The target is the flagellar secretion chaperone FliS from Leptospiraceae.

Target sequence: MSLARKTGASAYNEYKANEISTVSQIKLIVMLFDGAIRFLGVAKDNMTPRKYDVVNANIIKTQDIITELLLSLNMEEGKEVANNLLSLYIYLKKRLLEANMRKDKAIIEECIKILGELKHSWEDLEKKEPQAPSQSAGSRPTGISITG

Starting nanobody (VHH), numbered sequentially along the chain: QVQLQESGGGLVQAGGSLRLSCAASGRTFSIKLVGWYRQAPGKEREFVATILSTDIMDYADSVKGRFTISRDNAKNTVYLQMNSLKPEDTAVYYCAALKRLDAFGGKFTAEAWDYWGQGTQVTVSS

Predicted structure:
């Protein structure tokens, strides 16, 4: 297949015709949200002084996932939706830092709720077989960017 | 640039086990996820398993409970442990790597993956 790419349009058409059973990029994004929610669930369920190392580790894992989501943004293609998501991801990172410093379970619950809404938006896009990323998937969580 | 090399394929009896390796070389710190795909003769290449840099994993339904994907960052290697092998698992197994997710990129095609290995043959005899 890679050798055929050197021969031009015929190679491209053959490769396209042998399209693989694939994982979608939307599914990978949903997996990131799902993982973040799971890690925060562990942090929430272990919020006692004896288990603060578990809380810290799981908040850090969530921070890493949010960093990946942030780095996945295509600001040029996503325009206003990408800007809104960027602001929301920055907000989440700040709130999680506060949750970890204060050992504040309520902030973790807030972040789980926001991440769940984002996950559901992307799940809806995955089900509809998108032609392009939907603004509704990216804009639904943006209630926070103008409201805080 | 990244190169991927699969190894560990071979002939095995039904019910047996194999462990595939996907060794990455080059600028491997940029890899965000690695996936395993397989292709039997006359069939489309199909998804088997994937692992993200965050250690989040996914599996095709046909291999859940039998296959386990894992990663060793020190060796820049992703493994596919295949247990309880069936003749239907006979295929060429490919690893693939992706450097960056695009939240607005939409669907994957084979072209969406940045790097592919050359494949390793797994043959399961009955």
């Amino acid at each position: 297949m890679s050798l055929a790419r050197k021969t031009g349009a015929s190679a491209y058409n053959e490769y396209k015709a042998n399209e693989i059973s694939t994982v979608s990029q939307i599914k990978l994004i949903v997996m990131l949200f799902d993982g973040a929610i799971r890690f925060l669930g562990v942090a929430k369920d272990n919020m006692t002084p004896r288990k603060y190392d578990v809380v810290n580790a799981n908040i850090i894992k969530t921070q890493d996932i949010i960093t990946e989501l942030l780095l996945s943004l295509n600001m040029e293609e996503g325009k206003e939706v990408a800007n809104n998501l960027l602001s929301l991801y920055i907000y989440l990172k700040k709130r999680l830092l506060e949750a970890n410093m204060r050992k504040d379970k309520a902030i973790i619950e807030e972040c789980i709720k926001i991440l769940g809404e984002l996950k559901h938006s992307w799940e809806d896009l995955e089900k509809k077989e998108p032609q392009a990323p939907s603004q509704s998937a990216g804009s639904r969580p943006t209630g926070i960017s103008i409201t805080g | 640039q990244v190169q991927l090399q699969e190894s560990g394929g071979g002939l095995v009896q039904a019910g047996g086990s194999l462990r595939l390796s996907c060794a990455a070389s080059g600028r491997t710190f940029s890899i965000k996820l690695v996936g395993w795909y397989r292709q039997a003769p006359g069939k489309e290449r199909e998804f088997v398993a994937t692992i993200l840099s965050t250690d989040i994993m996914d599996y095709a339904d046909s291999v859940k409970g039998r296959f386990t994907i894992s990663r060793d960052n020190a060796k820049n290697t992703v493994y596919l442990q295949m247990n309880s092998l069936k003749p239907e698992d006979t295929a060429v197994y490919y690893c693939a790597a992706l450097k960056r997710l695009d939240a607005f990129g939409g669907k994957f095609t084979a072209e969406a993956w940045d790097y592919w290995g050359q494949g390793t043959q797994v043959t399961v005899s009955s």

Every structure and binding outcome here is a computed prediction, not a measurement.

## Positions 111 and 112

Imagine a variant that differs from the starting binder only by Glu111→Asp and Ala112→Asp, both in CDR3. How would its affinity compare? It is predicted to be much higher.

Glu111 rests against the target's Tyr12, whereas the shorter Asp111 has no lasting partner. Ala112 has none either, and Asp112 only grazes the target's Gln25. The binder also shifts, bringing its Ala103 onto the target's Ile29 and its Asp102 near the like-charged target residue Glu77. The gain may come from this repositioning, though neither substitution can take sole credit. This variant becomes the parent, the design on which further substitutions are made.

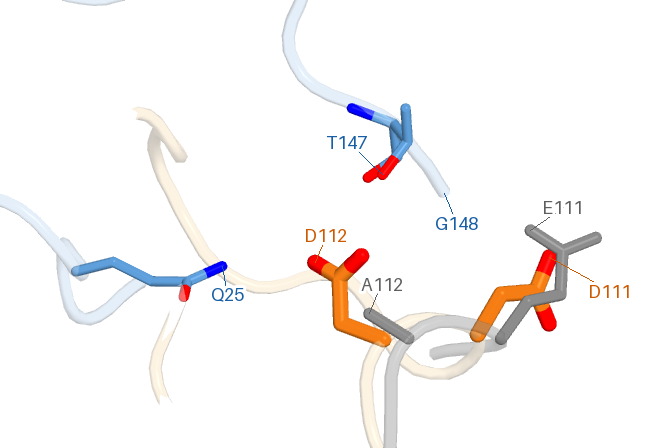
Glu111→Asp and Ala112→Asp near target Gln25, with the old binder overlaid on the new pose, old side chains gray, new ones orange and target residues blue. The close-ups each come from a single predicted structure, whose polar contacts are dashed; the text counts only contacts that most of the models share.

## Positions 32 and 110

After Lys32→Ser in CDR1 and Ala110→Pro in CDR3, does the nanobody bind more or less avidly? More avidly, the prediction says.

Lys32 lies against the target's Glu68 and forms a salt bridge with it, while the small Ser32 offers a hydrogen bond. Position 110 has no stable contact before or after. The pose moves again, so that binder Thr54 meets target Asp64 and binder Leu33 leaves target Leu28. Proline may help by stiffening the loop, but we cannot separate the two effects. Both substitutions join the parent.

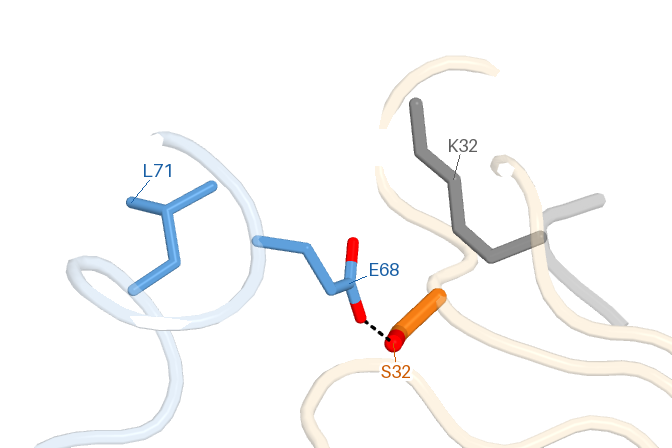
Lys32→Ser beside target Glu68 and Leu71.

## Position 100

Is Arg100→Leu in CDR3 likely to harm binding? Yes, a large loss is predicted.

Arg100 leans on the target's Leu71, so leucine might seem a natural partner, yet the variant cannot be placed reliably on FliS. Arginine's reach and hydrogen-bonding tip may matter, since in the starting design it bonds to the target's backbone here. The parent keeps arginine.

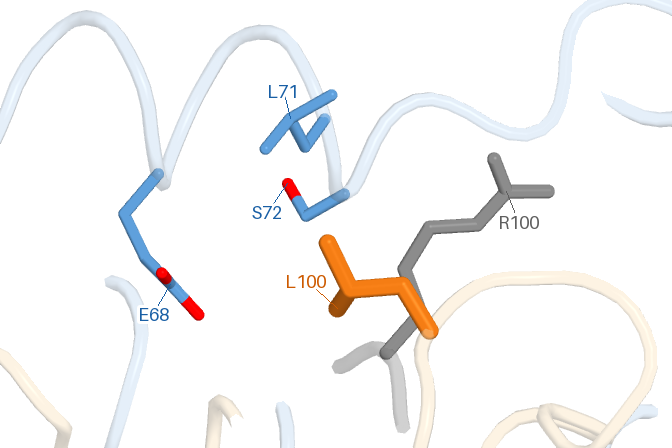
Arg100→Leu overlaid on the parent's pose, with target Glu68, Leu71 and Ser72.

## Positions 103 and 108

Are Ala103→Leu and Phe108→Gln, both in CDR3, worth making? Probably not, as binding is predicted to fall sharply.

Ala103 nestles against the target's Ile29, Ser72 and Trp122, and Phe108 covers the target's Val23, Gln25 and Leu28. Each also makes a backbone hydrogen bond. The variant has no dependable pose. Crowding at the first site or added polarity at the second could be responsible, and neither substitution is kept.

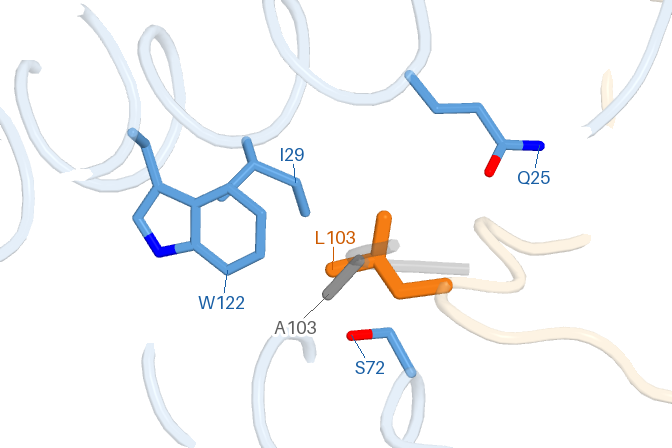
Ala103→Leu among target Gln25, Ile29, Ser72 and Trp122.

## Positions 107 and 112

Lys107→Ser with Asp112→Lys in CDR3: good idea or bad? Bad, since predicted binding drops.

Lys107 sits against the target's Ser24, whereas serine only brushes that residue, Val23 and Glu129. Position 112 has no lasting contact with either charge. The shorter side chain at 107 is a plausible cause, although the charge reversal could act at a distance. The parent stands.

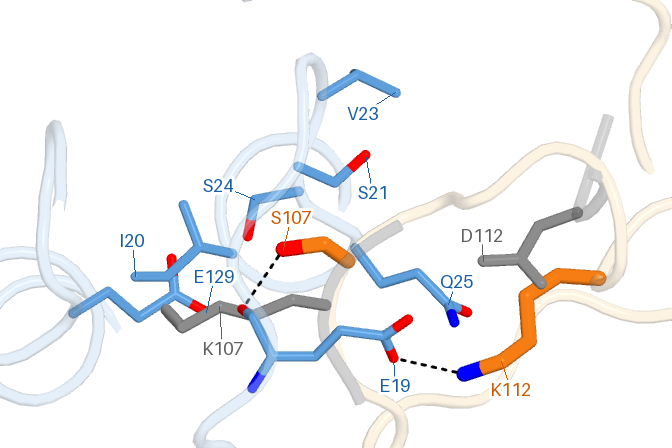
Lys107→Ser and Asp112→Lys, with target residues including Val23, Ser24 and Glu129.

## Position 104

Suppose the only difference from the parent is Phe104→Val in CDR3. How would affinity compare? It is expected to be far lower.

The phenylalanine ring spreads across the target's Leu73, Gly78, Val81, Ala82 and Leu85. With valine, no convincing complex emerges. Valine is hydrophobic too, but probably too small to span this broad patch, so Phe104 stays.

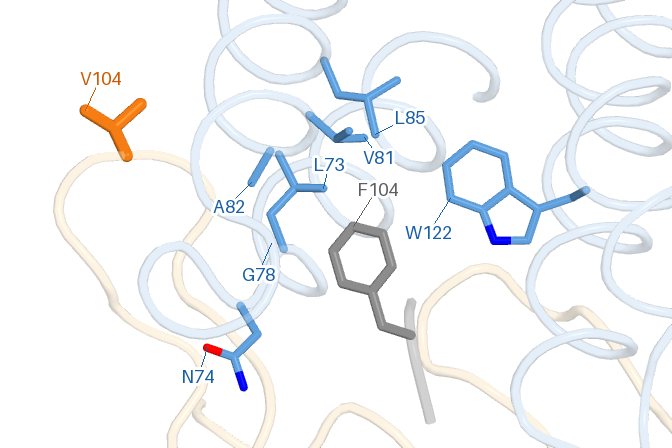
Phe104→Val overlaid on the parent's pose, with target residues including Leu73, Val81 and Leu85.

## Positions 58 and 107

With Asp58→Asn in CDR2 and Lys107→Ser in CDR3, is binding tighter or looser? Much looser, as modelled.

Asp58 forms a salt bridge with the target's Lys27 and touches its Met31, while Lys107 meets the target's Ser24. The variant's placement is uncertain. Asparagine keeps aspartate's shape but lacks its charge, so losing the bridge may compound any cost of shortening residue 107. Both substitutions are set aside.

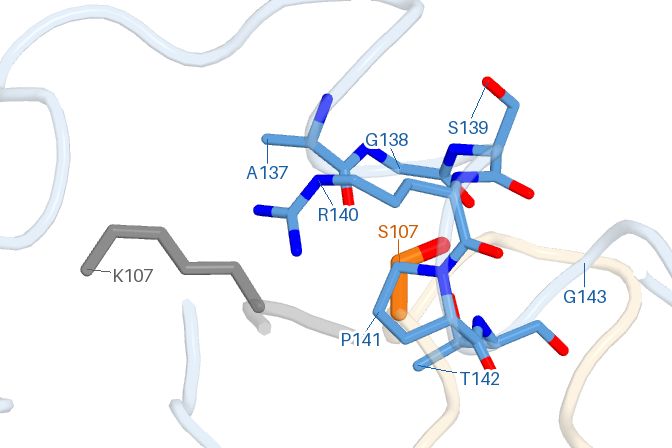
Lys107→Ser overlaid on the parent's pose, with target Ala137 through Gly143.

## Position 107

Would Lys107→Gly alone be harmful? Yes, and severely so in the prediction.

Glycine removes the CDR3 side chain that lies on the target's Ser24, and no reliable pose remains. That contact seems too modest to explain so large a loss, so glycine's flexibility may also unsettle the loop. Lysine stays.

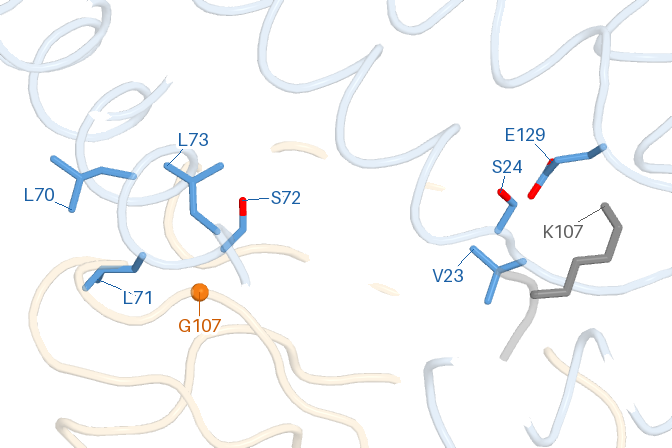
Lys107→Gly overlaid on the parent's pose, with target residues including Val23, Ser24 and Glu129.

## Positions 56 and 106

Is it worth pairing Ile56→Leu in CDR2 with Gly106→Tyr in CDR3? Probably not, because a steep fall in binding is predicted.

Ile56 fits against the target's Met31 and Leu32, and Gly106 bonds backbone to backbone with the target's Gln25. The variant finds no clear binding position. Tyrosine may disrupt a turn that glycine allows, or leucine's different branching may fit poorly. The parent is unchanged.

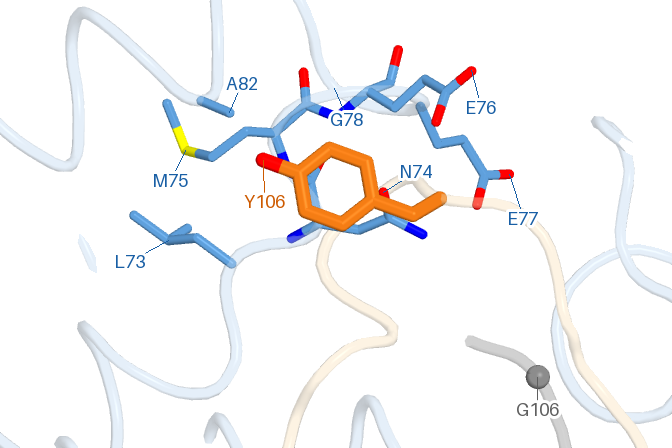
Gly106→Tyr overlaid on the parent's pose, with target Leu73 through Gly78 and Ala82.

## Position 53

What about Ser53→Arg in CDR2, good idea or bad? Good, as predicted affinity rises.

Serine hydrogen-bonds to the target's Glu68. Arginine lies along that glutamate and forms a salt bridge, plausibly gaining from both added surface and opposite charge. Binder Thr54 now also reaches Glu68, and binder Phe108 meets target Ser24. Arg53 enters the parent.

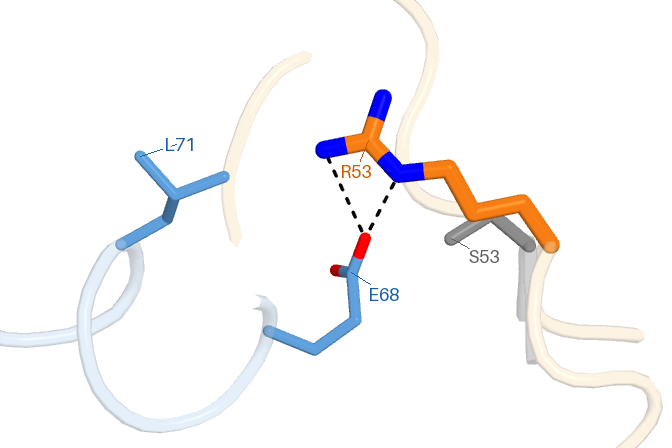
Ser53→Arg beside target Glu68 and Leu71.

## Position 103

Picture this new parent with only Ala103→Leu in CDR3. Where would its affinity stand? Lower, by the prediction.

Leucine preserves alanine's contacts with the target's Ile29 and Ser72, and its backbone still bonds to Ser72 and Trp122. It even adds packing against the target's Leu73 and Trp122. Across the interface, however, binder Thr54 loses touch with target Glu68. The extra bulk may nudge the binder out of its fit, so more local contact need not help. Alanine stays.

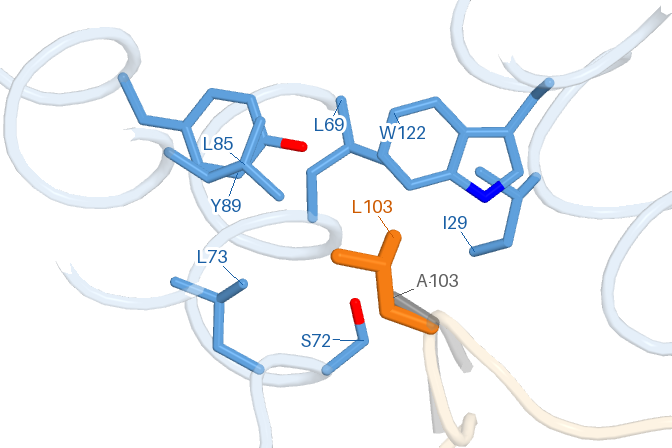
Ala103→Leu among target residues including Ile29, Ser72, Leu73 and Trp122.

## Arginine at position 102

After the charge reversal Asp102→Arg in CDR3, is binding more or less avid? Apparently neither, as predicted binding is about the same.

Both residues hydrogen-bond to the target's Gln25 through their own backbone, which may be why the sign of the charge matters little. The parent retains aspartate.

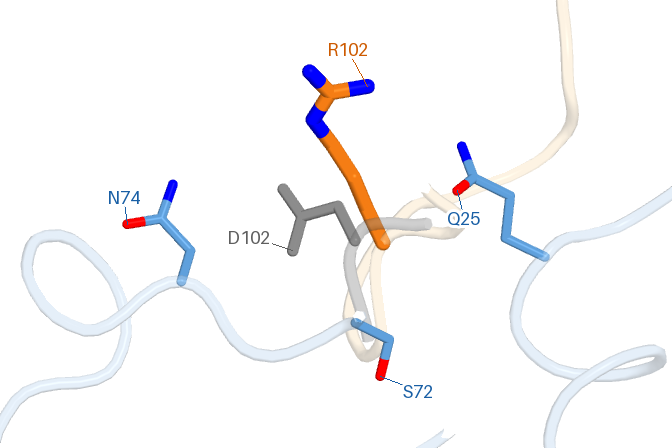
Asp102→Arg near target Gln25, Ser72 and Asn74.

## Leucine at position 102

Is Asp102→Leu likely to do harm? Yes, binding is predicted to weaken.

The backbone bond to the target's Gln25 survives, but the binder's neighboring Ala103 exchanges its hydrogen bond to target Trp122 for simple packing. Since aspartate and arginine both serve, this position may prefer a polar side chain, with leucine subtly disturbing the loop. The substitution is dropped.

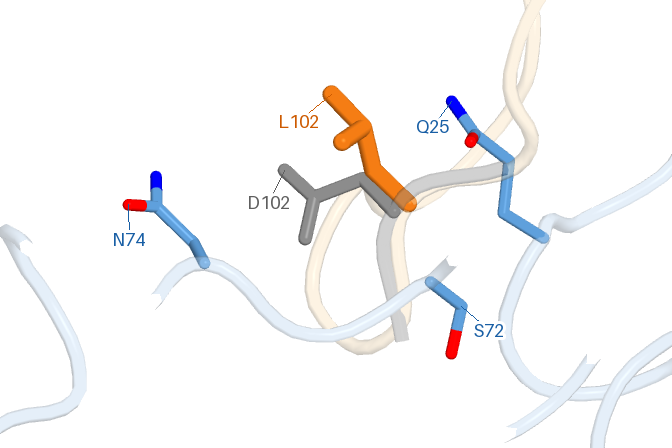
Asp102→Leu near target Gln25, Ser72 and Asn74.

## Positions 54 and 102

Would Thr54→Ser in CDR2 with Asp102→Asn in CDR3 be worthwhile? Not for binding, where little change is expected.

Threonine touches the target's Leu32, Ile65 and Glu68, while serine just hydrogen-bonds to Glu68. That glutamate also loses its hydrogen bond with binder Ser32 and its salt bridge with binder Arg53. Meanwhile Asn102 keeps the backbone bond to target Gln25 and adds a hydrogen bond to target Glu77. Gains and losses may cancel, and the parent stays as it is.

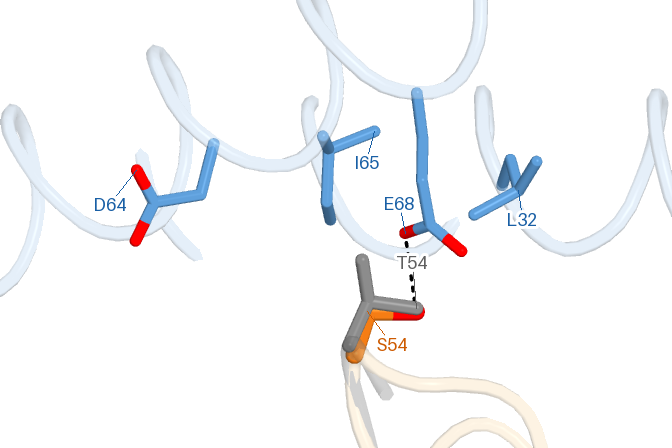
Thr54→Ser with target Leu32, Asp64, Ile65 and Glu68.

## Positions 54 and 108

Thr54→Tyr in CDR2 plus Phe108→Tyr in CDR3: a good move or a bad one? A bad one, with a large drop in computed binding.

Thr54 is tucked against the target's Leu32, Ile65 and Glu68, and Phe108 lies over its Val23, Ser24, Gln25 and Leu28. The variant yields no trustworthy pose. A ring may be too bulky at 54, or a hydroxyl unwelcome at 108. Neither is carried forward.

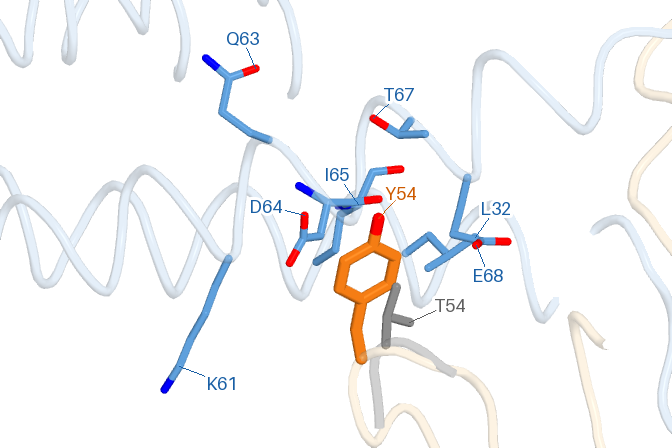
Thr54→Tyr overlaid on the parent's pose, with target residues including Leu32, Ile65 and Glu68.

## Positions 104 and 105

Imagine changing two CDR3 neighbors, Phe104→Gln and Gly105→Tyr. How would affinity compare with the parent's? It is predicted to be much lower.

Phe104 contacts the target's hydrophobic Val81, whereas glutamine settles on its polar Asn74 and Glu77. Tyr105, like the glycine, only skims the target. The binder shifts, losing the bond from its Arg100 to target Leu71 and the contact of its Phe108 with target Ser24. Leaving the hydrophobic patch probably contributes, though tyrosine may too. Both are discarded.

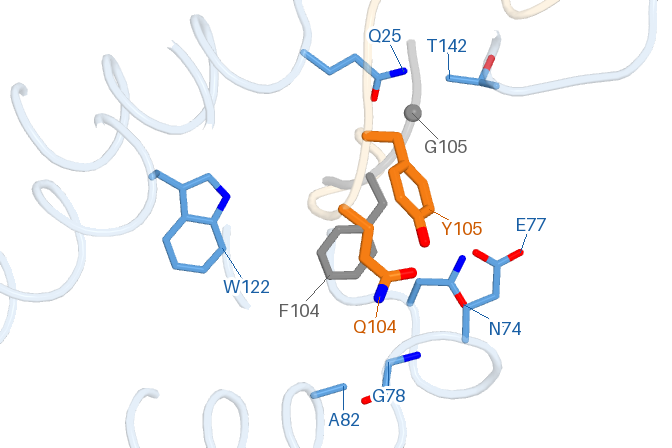
Phe104→Gln and Gly105→Tyr, with target residues including Gln25, Asn74 and Glu77.

## Positions 58 and 101

After Asp58→Tyr in CDR2 and Leu101→Asn in CDR3, does the binder hold on more or less avidly? Far less avidly, according to the prediction.

Tyrosine cannot reproduce Asp58's salt bridge to the target's Lys27, and asparagine is a polar substitute for a leucine resting on the target's Leu28. Without a credible pose for the variant, either change could be to blame. The parent keeps its residues.

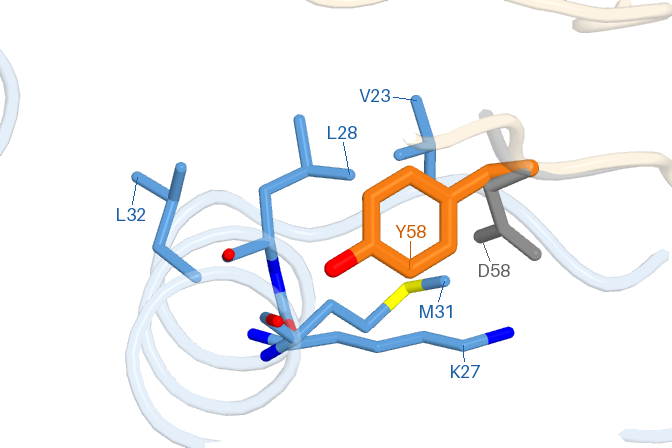
Asp58→Tyr overlaid on the parent's pose, with target residues including Lys27, Leu28 and Met31.

## Position 108

Is Phe108→Ile in CDR3 likely to hurt binding? No, it is predicted to help.

Isoleucine keeps the backbone bond to the target's Val23 and the packing against Val23 and Gln25, but gives up Ser24 and Leu28. Binder Leu33 replaces binder Leu101 against target Leu28. In the framework, Glu44 reaches target Ile20 and Phe47 gains a backbone hydrogen bond to target Ser21. A smaller hydrophobic side chain may let the rest of the binder settle more snugly. The substitution is kept.

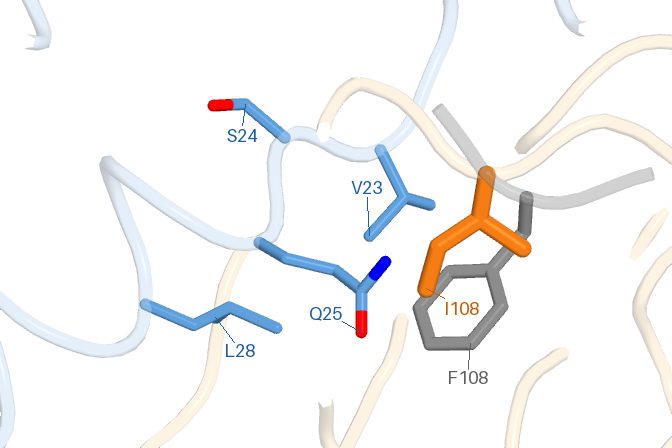
Phe108→Ile with target Val23, Ser24, Gln25 and Leu28.

## What FliS asks of a binder

The best design carries Lys32→Ser, Ser53→Arg, Phe108→Ile, Ala110→Pro, Glu111→Asp and Ala112→Asp. It is predicted to bind far better than the start, with a confidently modelled interface.

Final sequence: QVQLQESGGGLVQAGGSLRLSCAASGRTFSISLVGWYRQAPGKEREFVATILRTDIMDYADSVKGRFTISRDNAKNTVYLQMNSLKPEDTAVYYCAALKRLDAFGGKITPDDWDYWGQGTQVTVSS

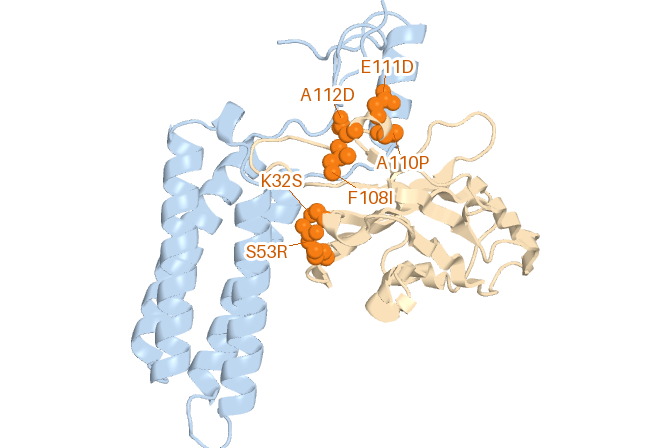
The final complex, with the target pale blue, the binder pale orange and side chains that differ from the start as orange spheres.

In the binder's CDR3, the predictions favor arginine at 100, a polar residue at 102, a small alanine at 103, a broad phenylalanine at 104, lysine at 107 and a compact hydrophobic isoleucine at 108. This loop's backbone, including Gly106, bonds to the target's Val23, Gln25, Ser72 and Trp122, so its shape probably matters alongside its side chains.

Elsewhere they favor Arg53, accompanied by Ser32, facing the target's Glu68. The binder's Leu52, Thr54 and Ile56 cover the hydrophobic surface around target Leu32, and its Asp58 pairs with target Lys27, though positions 54, 56 and 58 are varied only in pairs and 52 not at all.

The predictions argue against leucine at binder positions 100, 102 or 103, a small side chain at 104 and glycine at 107. Less directly, they discourage tyrosine in place of small interface residues, polar replacements for hydrophobic contacts, and removal of the negative charge at 58.